# Designing an Antibody Fv Against a Tetratricopeptide Repeat Protein

Target, a tetratricopeptide repeat protein from an Acidobacteriota bacterium: MSHEKHYEKGMEHFAEDQLELAIEELKQALEANPEFGDALHALTMCYYHHGDLDQALEYGKRFRDQEPSNPLAYTSLSMIYNAKGMVPEAEEMGAKAKSAEQSDGSEH

Starting antibody Fv (HC is VH, LC is VL, each numbered sequentially): VH: EVKLVESGGGLVKPGGSLKLSCAASGFTFSSYAMSWIRQTPEKRLEWVATINRNGNLTYYPDSVKGRFTISKDNARNTLYLQMSSLRSGDTALYYCTRPIKYSYGLEVWGQGTTVTVSS VL: DVLMTQTPLSLPVSLGDQASISCRSSQSLLDMFGNYALEWYLQKPGQSPKLLIYKASSRASGVPDRFSGSGSGTDFTLKISRVEAEDLGVYYCFQSVHFPLTFGSGTKLEIK

Predicted starting complex, target first:
């Protein structure tokens, strides 16, 4: 099964609030393609909602490494650091998210 | 019908303690993070505490951290706020709230329970 | 802490007027899901607050389409196309992405 199919199944589970099943499928997507930014992002969201903040941080850092221009990478890390009580780190990531958002060139 | 009903408010002296309860019905309680919001006599709304759906992560502003404890009993569909070392600044109407699933928007509010901290 | 600044603090209107309320945050409200975690609440006298708008522009269930939210980043607006008597009360904006979670100070919508 392709990494895209695993991702699609994972997102179906996430939409049904079945976080453990979603995490399992998304990990399979990453086994097939370790640089799959969408799966890294989805795992970050799943672990954050599940309350596994250390795992959320691990995948959030990998997402940032794969997509360093994406404001969502920095916003994700900022939210995780806030949840862990790491205020200076959260503020640094928030500033980077703002900078990435401005340099994105988005006209949407 | 989705419903939240707070109770346990009252008059208490500074330094005292109270435990607020919020009875939930009409939805899958264990699937939601929940929050306490308070409204001061000056009508300001202040976030007080949040607990995640599993109950294993809790969040507080500095103004209440170490004095208040949020908890939830998923088996009894009840949210709690244990308050201690109460101060006059804690006087407020305390609301139990539930967000939209997968969002932080506070879709459901109870009627509130009043806590008055006075000498 | 994220500061939420509402303007105006008081907004006198006549029924049928268009009304516009501004909320500005000191940090971007973009969340990890790609949404702006900005909500609008209306509190009518003697009632609990009621969610009107979430994700900056989505109307909550049962909210009339005369209410619309817009904005991105740090600048957000609530518009009421034709004010009705039931719309009178205090409007609060709220950000739900950065701890501590913070409300604006409120905008009172009242009759001239």
């Amino acid at each position: 099964m392709s990494h895209e199919k695993h991702y699609e199944k994972g997102m179906e589970h996430f939409a049904e609030d079945q976080l453990e099943l979603a995490i399992e499928e998304l990990k399979q997507a990453l086994e097939a393609n370790p640089e799959f930014g969408d799966a890294l992002h989805a795992l970050t969201m799943c672990y954050y909602h599940h309350g596994d903040l250390d795992q959320a941080l691990e995948y959030g850092k990998r997402f940032r490494d794969q997509e360093p221009s994406n404001p969502l990478a920095y916003t994700s890390l900022s939210m995780i650091y806030n949840a862990k009580g790491m205020v200076p780190e959260a503020e640094e990531m928030g500033a980077k998210a703002k900078s990435a958002e401005q340099s994105d060139g988005s006209e949407h | 019908e989705v419903k939240l009903v707070e109770s346990g408010g009252g008059l208490v002296k500074p330094g005292g303690s109270l435990k607020l309860s919020c009875a939930a019905s009409g939805f899958t309680f264990s699937s939601y993070a929940m929050s306490w919001i308070r409204q001061t006599p000056e009508k300001r709304l202040e976030w007080v505490a949040t607990i995640n759906r599993n109950g294993n992560l809790t969040y507080y502003p500095d103004s209440v951290k170490g004095r208040f404890t949020i908890s939830k009993d998923n088996a009894r569909n009840t949210l709690y706020l244990q308050m201690s070392s109460l101060r006059s600044g804690d006087t407020a109407l305390y609301y139990c709230t539930r967000p939209i699933k997968y969002s932080y928007g506070l879709e459901v509010w109870g009627q509130g329970t009043t806590v008055t901290v006075s000498s | 802490d994220v500061l939420m600044t509402q303007t105006p603090l008081s907004l006198p209107v006549s029924l049928g007027d268009q009304a516009s309320i501004s909320c500005r945050s000191s940090q971007s409200l973009l969340d990890m899901f790609g949404n702006y975690a900005l909500e609008w609440y209306l509190q009518k006298p003697g009632q609990s607050p009621k969610l009107l708008i979430y994700k900056a522009s989505s109307r909550a269930s049962g909210v009339p389409d005369r209410f619309s939210g817009s904005g991105s980043g740090t600048d957000f607006t609530l518009k009421i196309s034709r004010v009705e008597a039931e719309d009178l009360g205090v409007y609060y904006c709220f950000q739900s992405v950065h701890f501590p979670l913070t409300f604006g100070s409120g905008t009172k919508l009242e009759i001239k």

All structures and binding effects described here are computed predictions; none has been measured.

## 1. LC H98K

Q: LC His98 lies in CDR-L3. The mutation H98K puts a longer, positively charged side chain there. How does this candidate compare with the starting design, which is the current lead?

A: Computed binding goes down sharply, and the starting design remains the current lead. His98 makes only glancing contact with the target's Ser78 and Asn82. For Lys98 the model settles on no reliable placement, so the contacts don't explain the size of the drop.

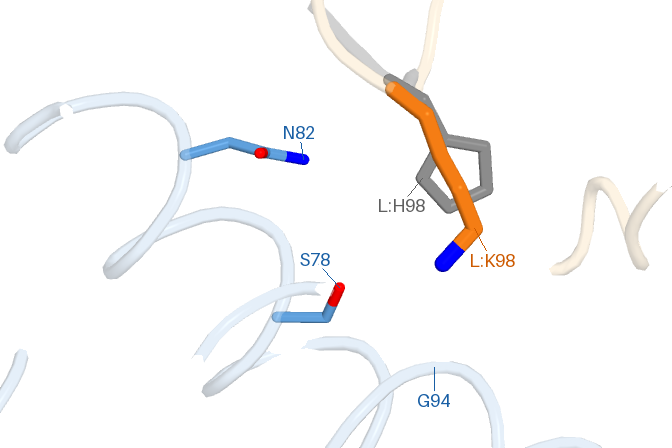
LC H98K laid onto the earlier design's pose, near target residues Ser78, Asn82 and Gly94, with the old side chain gray, the new one orange and the target blue. Dashes in these pictures mark polar contacts in a single prediction; the text goes by what most predictions agree on, which may be fewer bonds.

## 2. LC Y36F

Q: LC Tyr36 is in CDR-L1. The mutation Y36F keeps the aromatic ring but removes its hydroxyl. What does the score make of that?

A: The candidate is inferior by the score, and the lead is unchanged. Tyr36 hydrogen-bonds to the target's Glu101 in the lead, while Phe36 has no reliably modelled position. A likely inference is that a purely nonpolar ring suits the surroundings of acidic Glu101 less well.

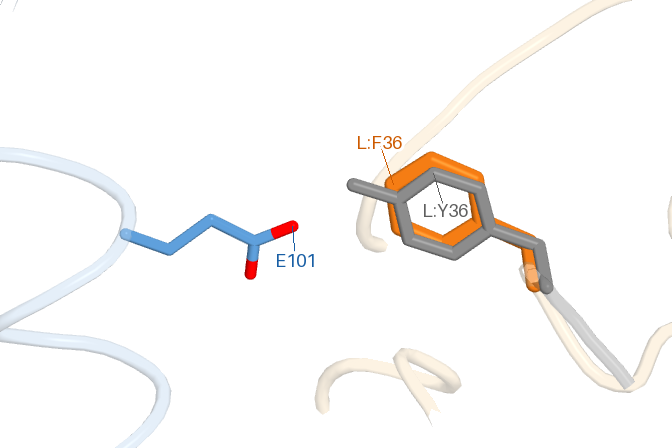
LC Y36F laid onto the earlier design's pose, beside target residue Glu101.

## 3. HC Y102H + Y104N

Q: Two tyrosines in CDR-H3 change together: Tyr102 becomes a smaller aromatic, His, and Tyr104 becomes a small polar Asn. Does the pair help or hurt?

A: The pair outperforms the current lead in silico by a wide margin and becomes the new lead. Tyr102 packs against the target's Phe14 and Asp17 and hydrogen-bonds to Asp17; His102 keeps Phe14, gives up Asp17 and reaches His49. Tyr104 only brushes Met79, and Asn104 has no lasting contact with the target.

Other contacts shift too. HC Asn56 gains a hydrogen bond to the backbone of Gly51, LC Phe33 now packs on Phe14, and LC Phe99 exchanges packing on Asn82 for a backbone hydrogen bond to it. Because the mutations arrive together, neither can be given the credit yet.

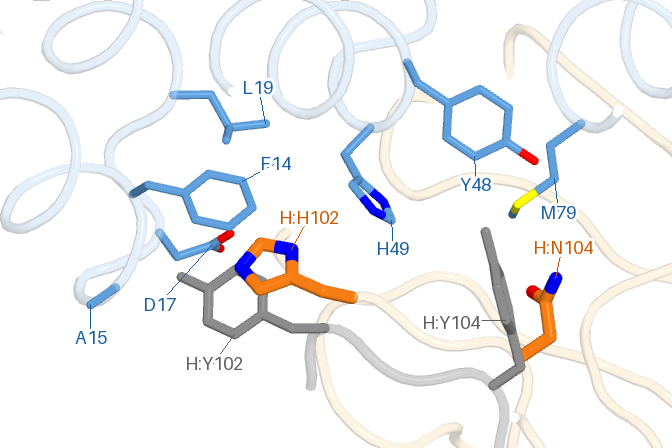
HC Y102H + Y104N, with target residues Phe14, Asp17, Leu19, His49 and Met79 among those drawn.

## 4. LC V97E

Q: LC Val97, in CDR-L3, is small and nonpolar. V97E replaces it with a longer, negatively charged side chain. Where does the score go?

A: V97E is predicted to be strongly deleterious, so the lead stays in place. Both Val97 and Glu97 sit against the target's Met79, so the contact survives while its chemistry changes. The probable reason is that a charged group is a poor partner for nonpolar Met79.

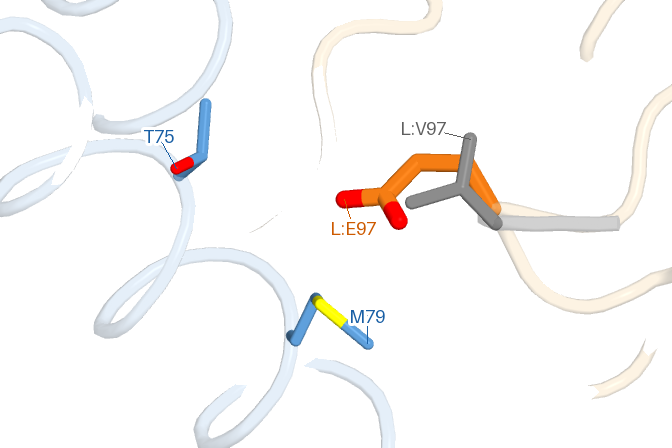
LC V97E, near target residues Thr75 and Met79.

## 5. LC Y36H

Q: CDR-L1 position 36 again, now as Y36H: still a ring, but smaller and polar. Is His an acceptable stand-in for Tyr?

A: It is predicted to be neutral, and the current lead is kept. Tyr36's hydrogen bond to the target's Glu101 disappears, as does one from LC Ser28 to the same residue, yet the score hardly moves. Those two bonds therefore seem to contribute little to it. Since Y36F scored worse on the starting design, a polar ring may be what matters here, though the two mutations were tried on different backgrounds.

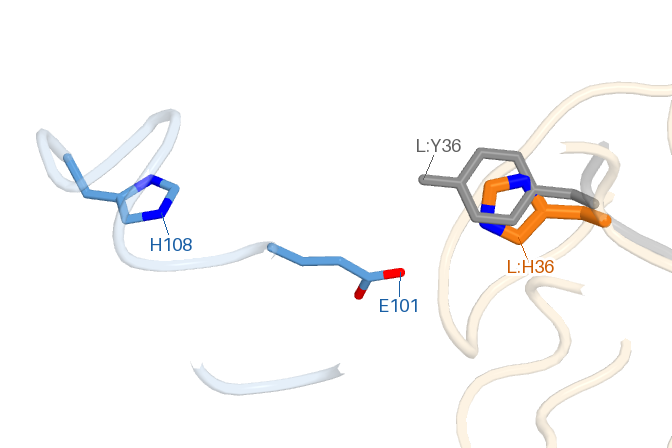
LC Y36H, near target residues Glu101 and His108.

## 6. LC M32S

Q: LC Met32 is a long, flexible, nonpolar side chain in CDR-L1. M32S cuts it down to a small polar one. What is the cost, if any?

A: Computed binding goes down by a large amount, and the candidate is dropped. In the lead, Met32 packs among the target's Met45, Tyr48, Ser76 and Met79, while its backbone hydrogen-bonds to His41. Ser32 has no dependable modelled pose. It is probably too short and too polar to replace that packing.

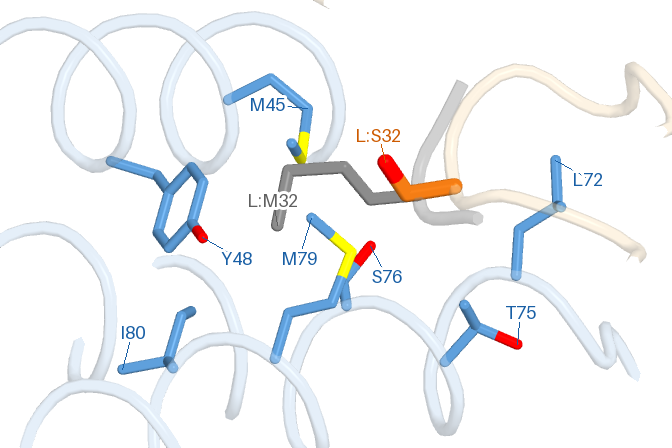
LC M32S, with target residues Met45, Tyr48, Thr75, Ser76 and Met79 among those drawn.

## 7. HC L57M + LC Y36H

Q: Y36H returns, joined by L57M in CDR-H2, which exchanges a branched nonpolar side chain for a longer, more flexible one. Does the combination change the picture?

A: This candidate underperforms the current lead in silico, so nothing is carried forward. Leu57 packs on the target's Gly51 and Leu53, whereas Met57 keeps only Leu53. HC Asn56 also loses its hydrogen bond to the backbone of Gly51, and LC His36 again lacks a steady partner. Y36H alone was neutral on this same lead, so the drop points to L57M, perhaps because Met fits less neatly beside Gly51.

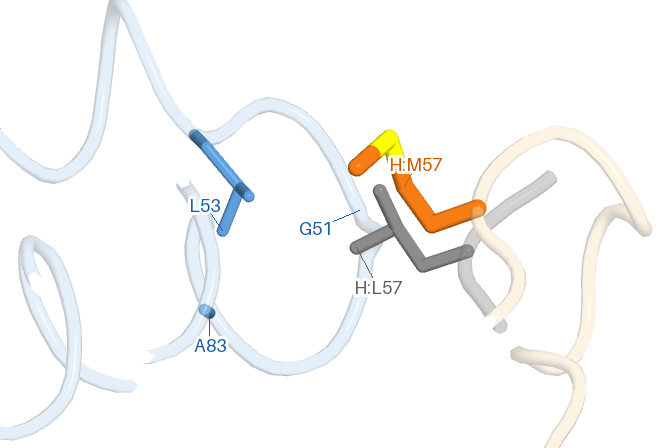
HC L57M, near target residues Gly51, Leu53 and Ala83.

## 8. HC H102Y

Q: H102Y restores the original Tyr in CDR-H3 while Asn104 stays. Is the lead better with His or Tyr at position 102?

A: With Tyr: the candidate is superior by the score and becomes the new lead. His102 packs on the target's Phe14 and His49. Tyr102 packs on both and on Leu19, and its side chain hydrogen-bonds to Asp17 and to the backbone of Phe14. A larger ring carrying a hydroxyl plausibly suits this mixed patch better.

This also helps untangle the earlier pair. The lead now differs from the starting design only by HC Y104N, so the earlier gain did not depend on His102 and most likely came from Asn104. As Asn104 touches nothing steadily, the contacts don't show how.

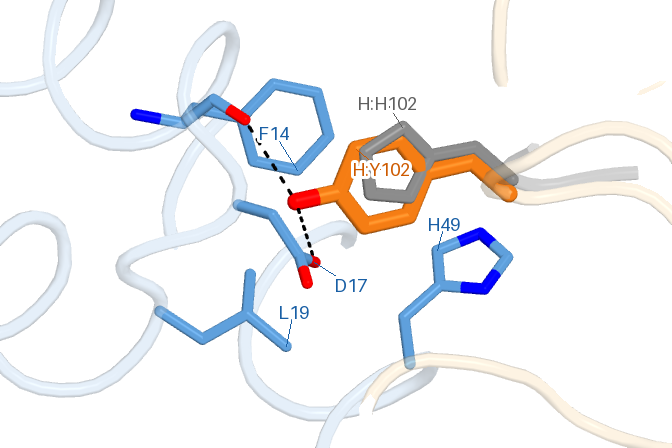
HC H102Y, near target residues Phe14, Asp17, Leu19 and His49.

## 9. LC V97F

Q: Glu failed at LC position 97, in CDR-L3. V97F stays nonpolar but is much bulkier than Val. Does size help?

A: No; computed binding goes down, and the lead holds. Phe97 keeps Met79 and adds packing on the target's Thr75. Elsewhere, the backbone of LC Asp31 gains a hydrogen bond to Thr75, and LC Met32 reaches Thr44. More contact does not bring a better score here, perhaps because the large ring is too big for the site.

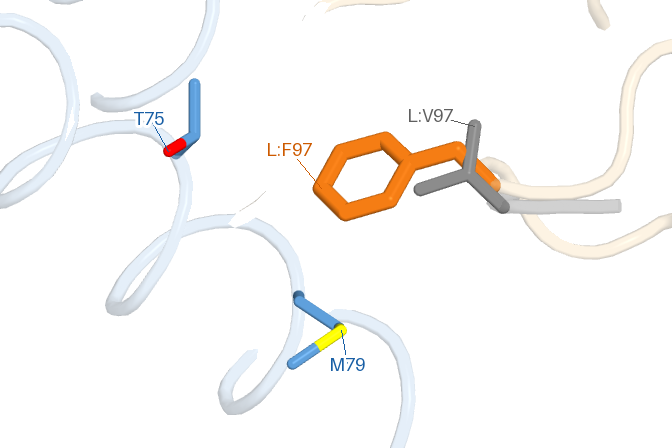
LC V97F, near target residues Thr75 and Met79.

## 10. LC M32Q

Q: Gln is close to Met in length but polar. In CDR-L1, can M32Q do Met's job?

A: Not according to the score, which ranks the candidate below the current lead. Gln32 keeps the backbone hydrogen bond to the target's His41 and the packing on Met45 and Met79, and its side chain gains a hydrogen bond to His49. It loses Tyr48 and Ser76, and LC Phe33 no longer packs on His49. The likely lesson is that similar length cannot make up for lost nonpolar character.

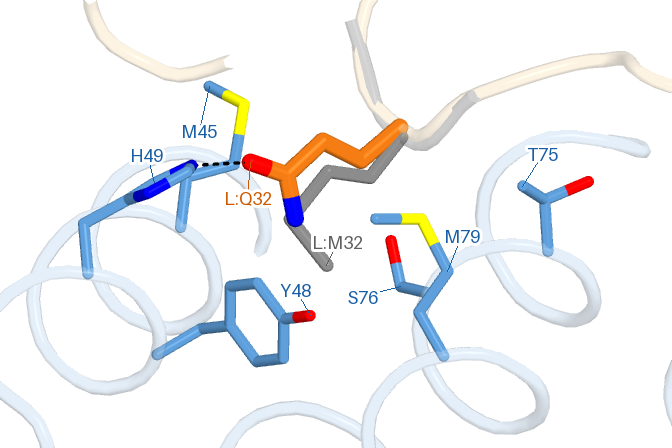
LC M32Q, near target residues Met45, Tyr48, His49, Ser76 and Met79.

## 11. LC F99Y

Q: LC Phe99 is in CDR-L3. F99Y adds a hydroxyl to the same ring. Does the score notice?

A: Barely: the mutation is predicted to be neutral, and the lead is retained. The backbone hydrogen bond from position 99 to the target's Asn82 persists, while the side chain's packing on Asn82 drops away. Keeping an aromatic ring and that backbone bond may be enough to hold the score level.

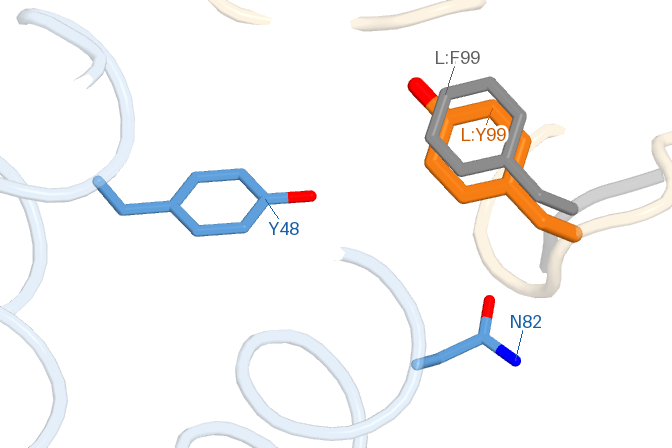
LC F99Y, near target residues Tyr48 and Asn82.

## 12. HC S103I

Q: HC Ser103 is a small polar residue in CDR-H3, next to Tyr102. S103I makes it bulky and nonpolar. What follows?

A: The candidate is far inferior by the score and is not kept. Ser103 itself only skims the target's His49, and Ile103 has no stable contact. The changes appear nearby: HC Tyr102 loses its hydrogen bond to the backbone of Phe14, and HC Asn56 loses the one to the backbone of Gly51. Ile's bulk may disturb the loop that positions Tyr102.

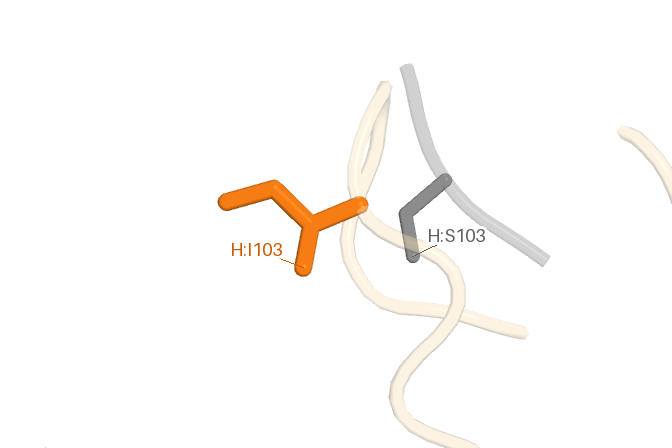
HC S103I, with no target residue close enough to be drawn.

## 13. HC Y102Q

Q: At HC position 102, Tyr has scored better than His. Y102Q in CDR-H3 removes the aromatic ring but keeps a polar side chain. Is polarity enough?

A: It is predicted to be deleterious, and the lead stays with Tyr102. Gln102 still hydrogen-bonds to the backbone of the target's Phe14 and packs on Phe14 and His49, but it loses Leu19 and Asp17. HC Ser31 also loses its hydrogen bond to Asp17, and HC Asn56 the one to Gly51. Gln probably cannot replace the broad, partly nonpolar surface of Tyr.

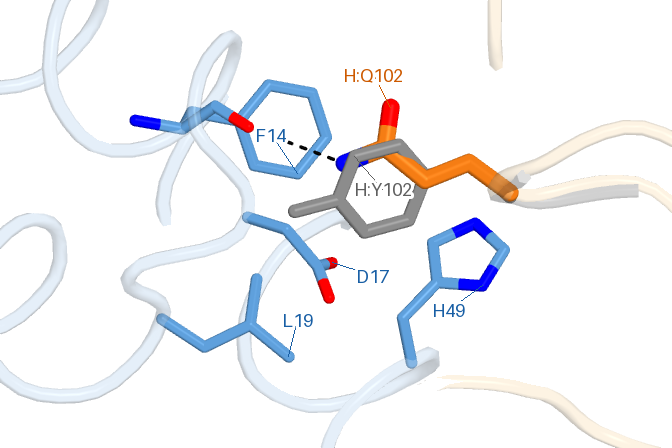
HC Y102Q, near target residues Phe14, Asp17, Leu19 and His49.

## 14. LC M32Y

Q: Ser and Gln have both scored below Met in CDR-L1. M32Y offers a large aromatic ring. Can it fill the site?

A: Computed binding goes down steeply, so Met32 remains in the lead. Tyr32 keeps the backbone hydrogen bond to the target's His41, packs on Met45, His49, Ser76 and Met79, and adds a side-chain hydrogen bond to His49. It loses Tyr48, and LC Phe33 loses His49. A wide, rigid ring is probably a poor substitute for Met's slim, flexible chain.

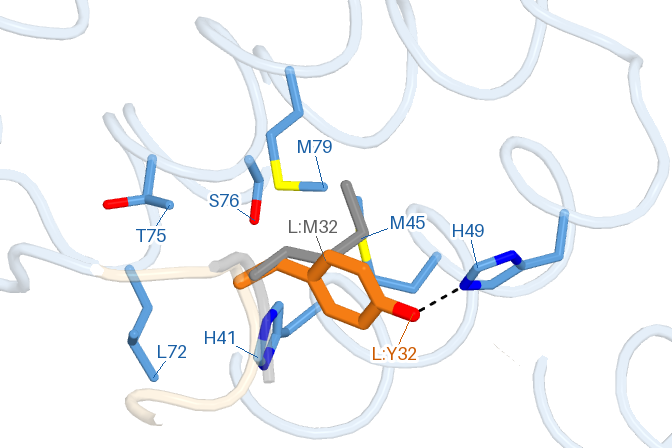
LC M32Y, with target residues His41, Met45, His49, Ser76 and Met79 among those drawn.

## 15. LC H98K

Q: The first mutation comes back in CDR-L3, this time on a lead that carries HC Asn104. Does H98K behave as it did before?

A: It does not. The candidate now outperforms the lead in silico and replaces it. His98 merely grazes the target's Asn82, whereas Lys98 hydrogen-bonds to Ser78 and packs on Ser78, Met79 and Asn82. Lys is long enough to offer both a nonpolar stretch and a polar end, which plausibly suits this mixed surface.

The only difference between the two backgrounds is HC Y104N, so the value of Lys98 seems to depend on it. The contacts don't reveal the link.

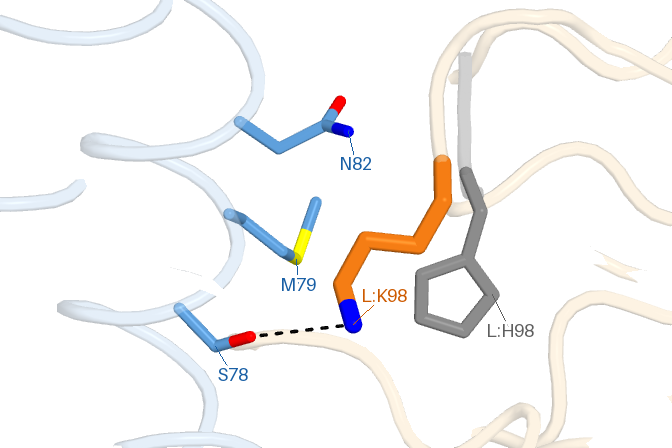
LC H98K, near target residues Ser78, Met79 and Asn82.

## 16. HC Y102H + LC F99L

Q: Y102H in CDR-H3 is paired with F99L in CDR-L3, which swaps an aromatic side chain for a smaller nonpolar one. How does the pair fare?

A: It is predicted to be strongly deleterious, and the current lead stands. His102 loses Tyr102's packing on the target's Phe14, Leu19 and His49 and its bond to Asp17, keeping only a side-chain hydrogen bond to the backbone of Ala15. Leu99 packs on Asn82 but loses the backbone hydrogen bond.

Contacts from HC Asn56 to Gly51, LC Phe33 to Phe14 and LC Lys98 to Ser78 also go, although LC Ser28 gains a bond to Glu101. His102 had already scored below Tyr102, but the share due to F99L cannot be separated.

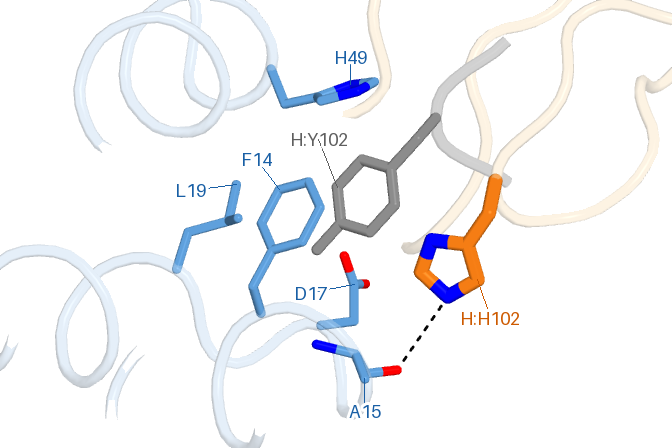
HC Y102H, near target residues Phe14, Ala15, Asp17, Leu19 and His49.

## The overall best

The last lead is the best design of the run, and it is predicted to be far superior to the start. It carries two mutations, HC Y104N and LC H98K.

Final design: VH: EVKLVESGGGLVKPGGSLKLSCAASGFTFSSYAMSWIRQTPEKRLEWVATINRNGNLTYYPDSVKGRFTISKDNARNTLYLQMSSLRSGDTALYYCTRPIKYSNGLEVWGQGTTVTVSS VL: DVLMTQTPLSLPVSLGDQASISCRSSQSLLDMFGNYALEWYLQKPGQSPKLLIYKASSRASGVPDRFSGSGSGTDFTLKISRVEAEDLGVYYCFQSVKFPLTFGSGTKLEIK

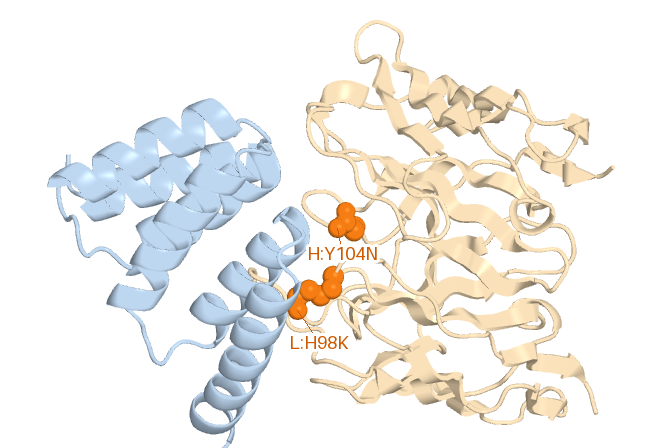
The whole final complex, target pale blue and binder pale orange, with the side chains that differ from the start as orange spheres.

## What this target wants from a binder

The predictions favor a long, flexible, nonpolar side chain at LC 32, set among the target's Met45, Tyr48, Ser76 and Met79. Ser, Gln and Tyr all score worse there than Met, even when new hydrogen bonds appear. Beside Met79, LC 97 favors a small nonpolar residue: both charge and extra bulk cost score.

At HC 102 they favor Tyr, which serves Phe14, Leu19 and His49 while bonding to Asp17. His and Gln each cover less of this patch. Acidic Asp17 also draws HC Ser31, Arg53 and Lys101, which were never varied, so their importance is untested. Next to Tyr102, a bulky nonpolar residue at HC 103 is best avoided, and Asn at HC 104 appears strongly favorable despite having no steady contact of its own.

LC 98 favors Lys, reaching Ser78, Met79 and Asn82, but only with Asn104 in place. LC 99 accepts Phe or Tyr; Leu is doubtful, having been tried only alongside another mutation. LC 36 tolerates Tyr or His near Glu101, while Phe scored worse on the starting design. HC 57 probably prefers Leu to Met against Gly51 and Leu53.

More broadly, added contacts did not guarantee a better score, and one mutation changed from harmful to helpful when its background changed. A rejected mutation can be worth another try once the lead has moved on.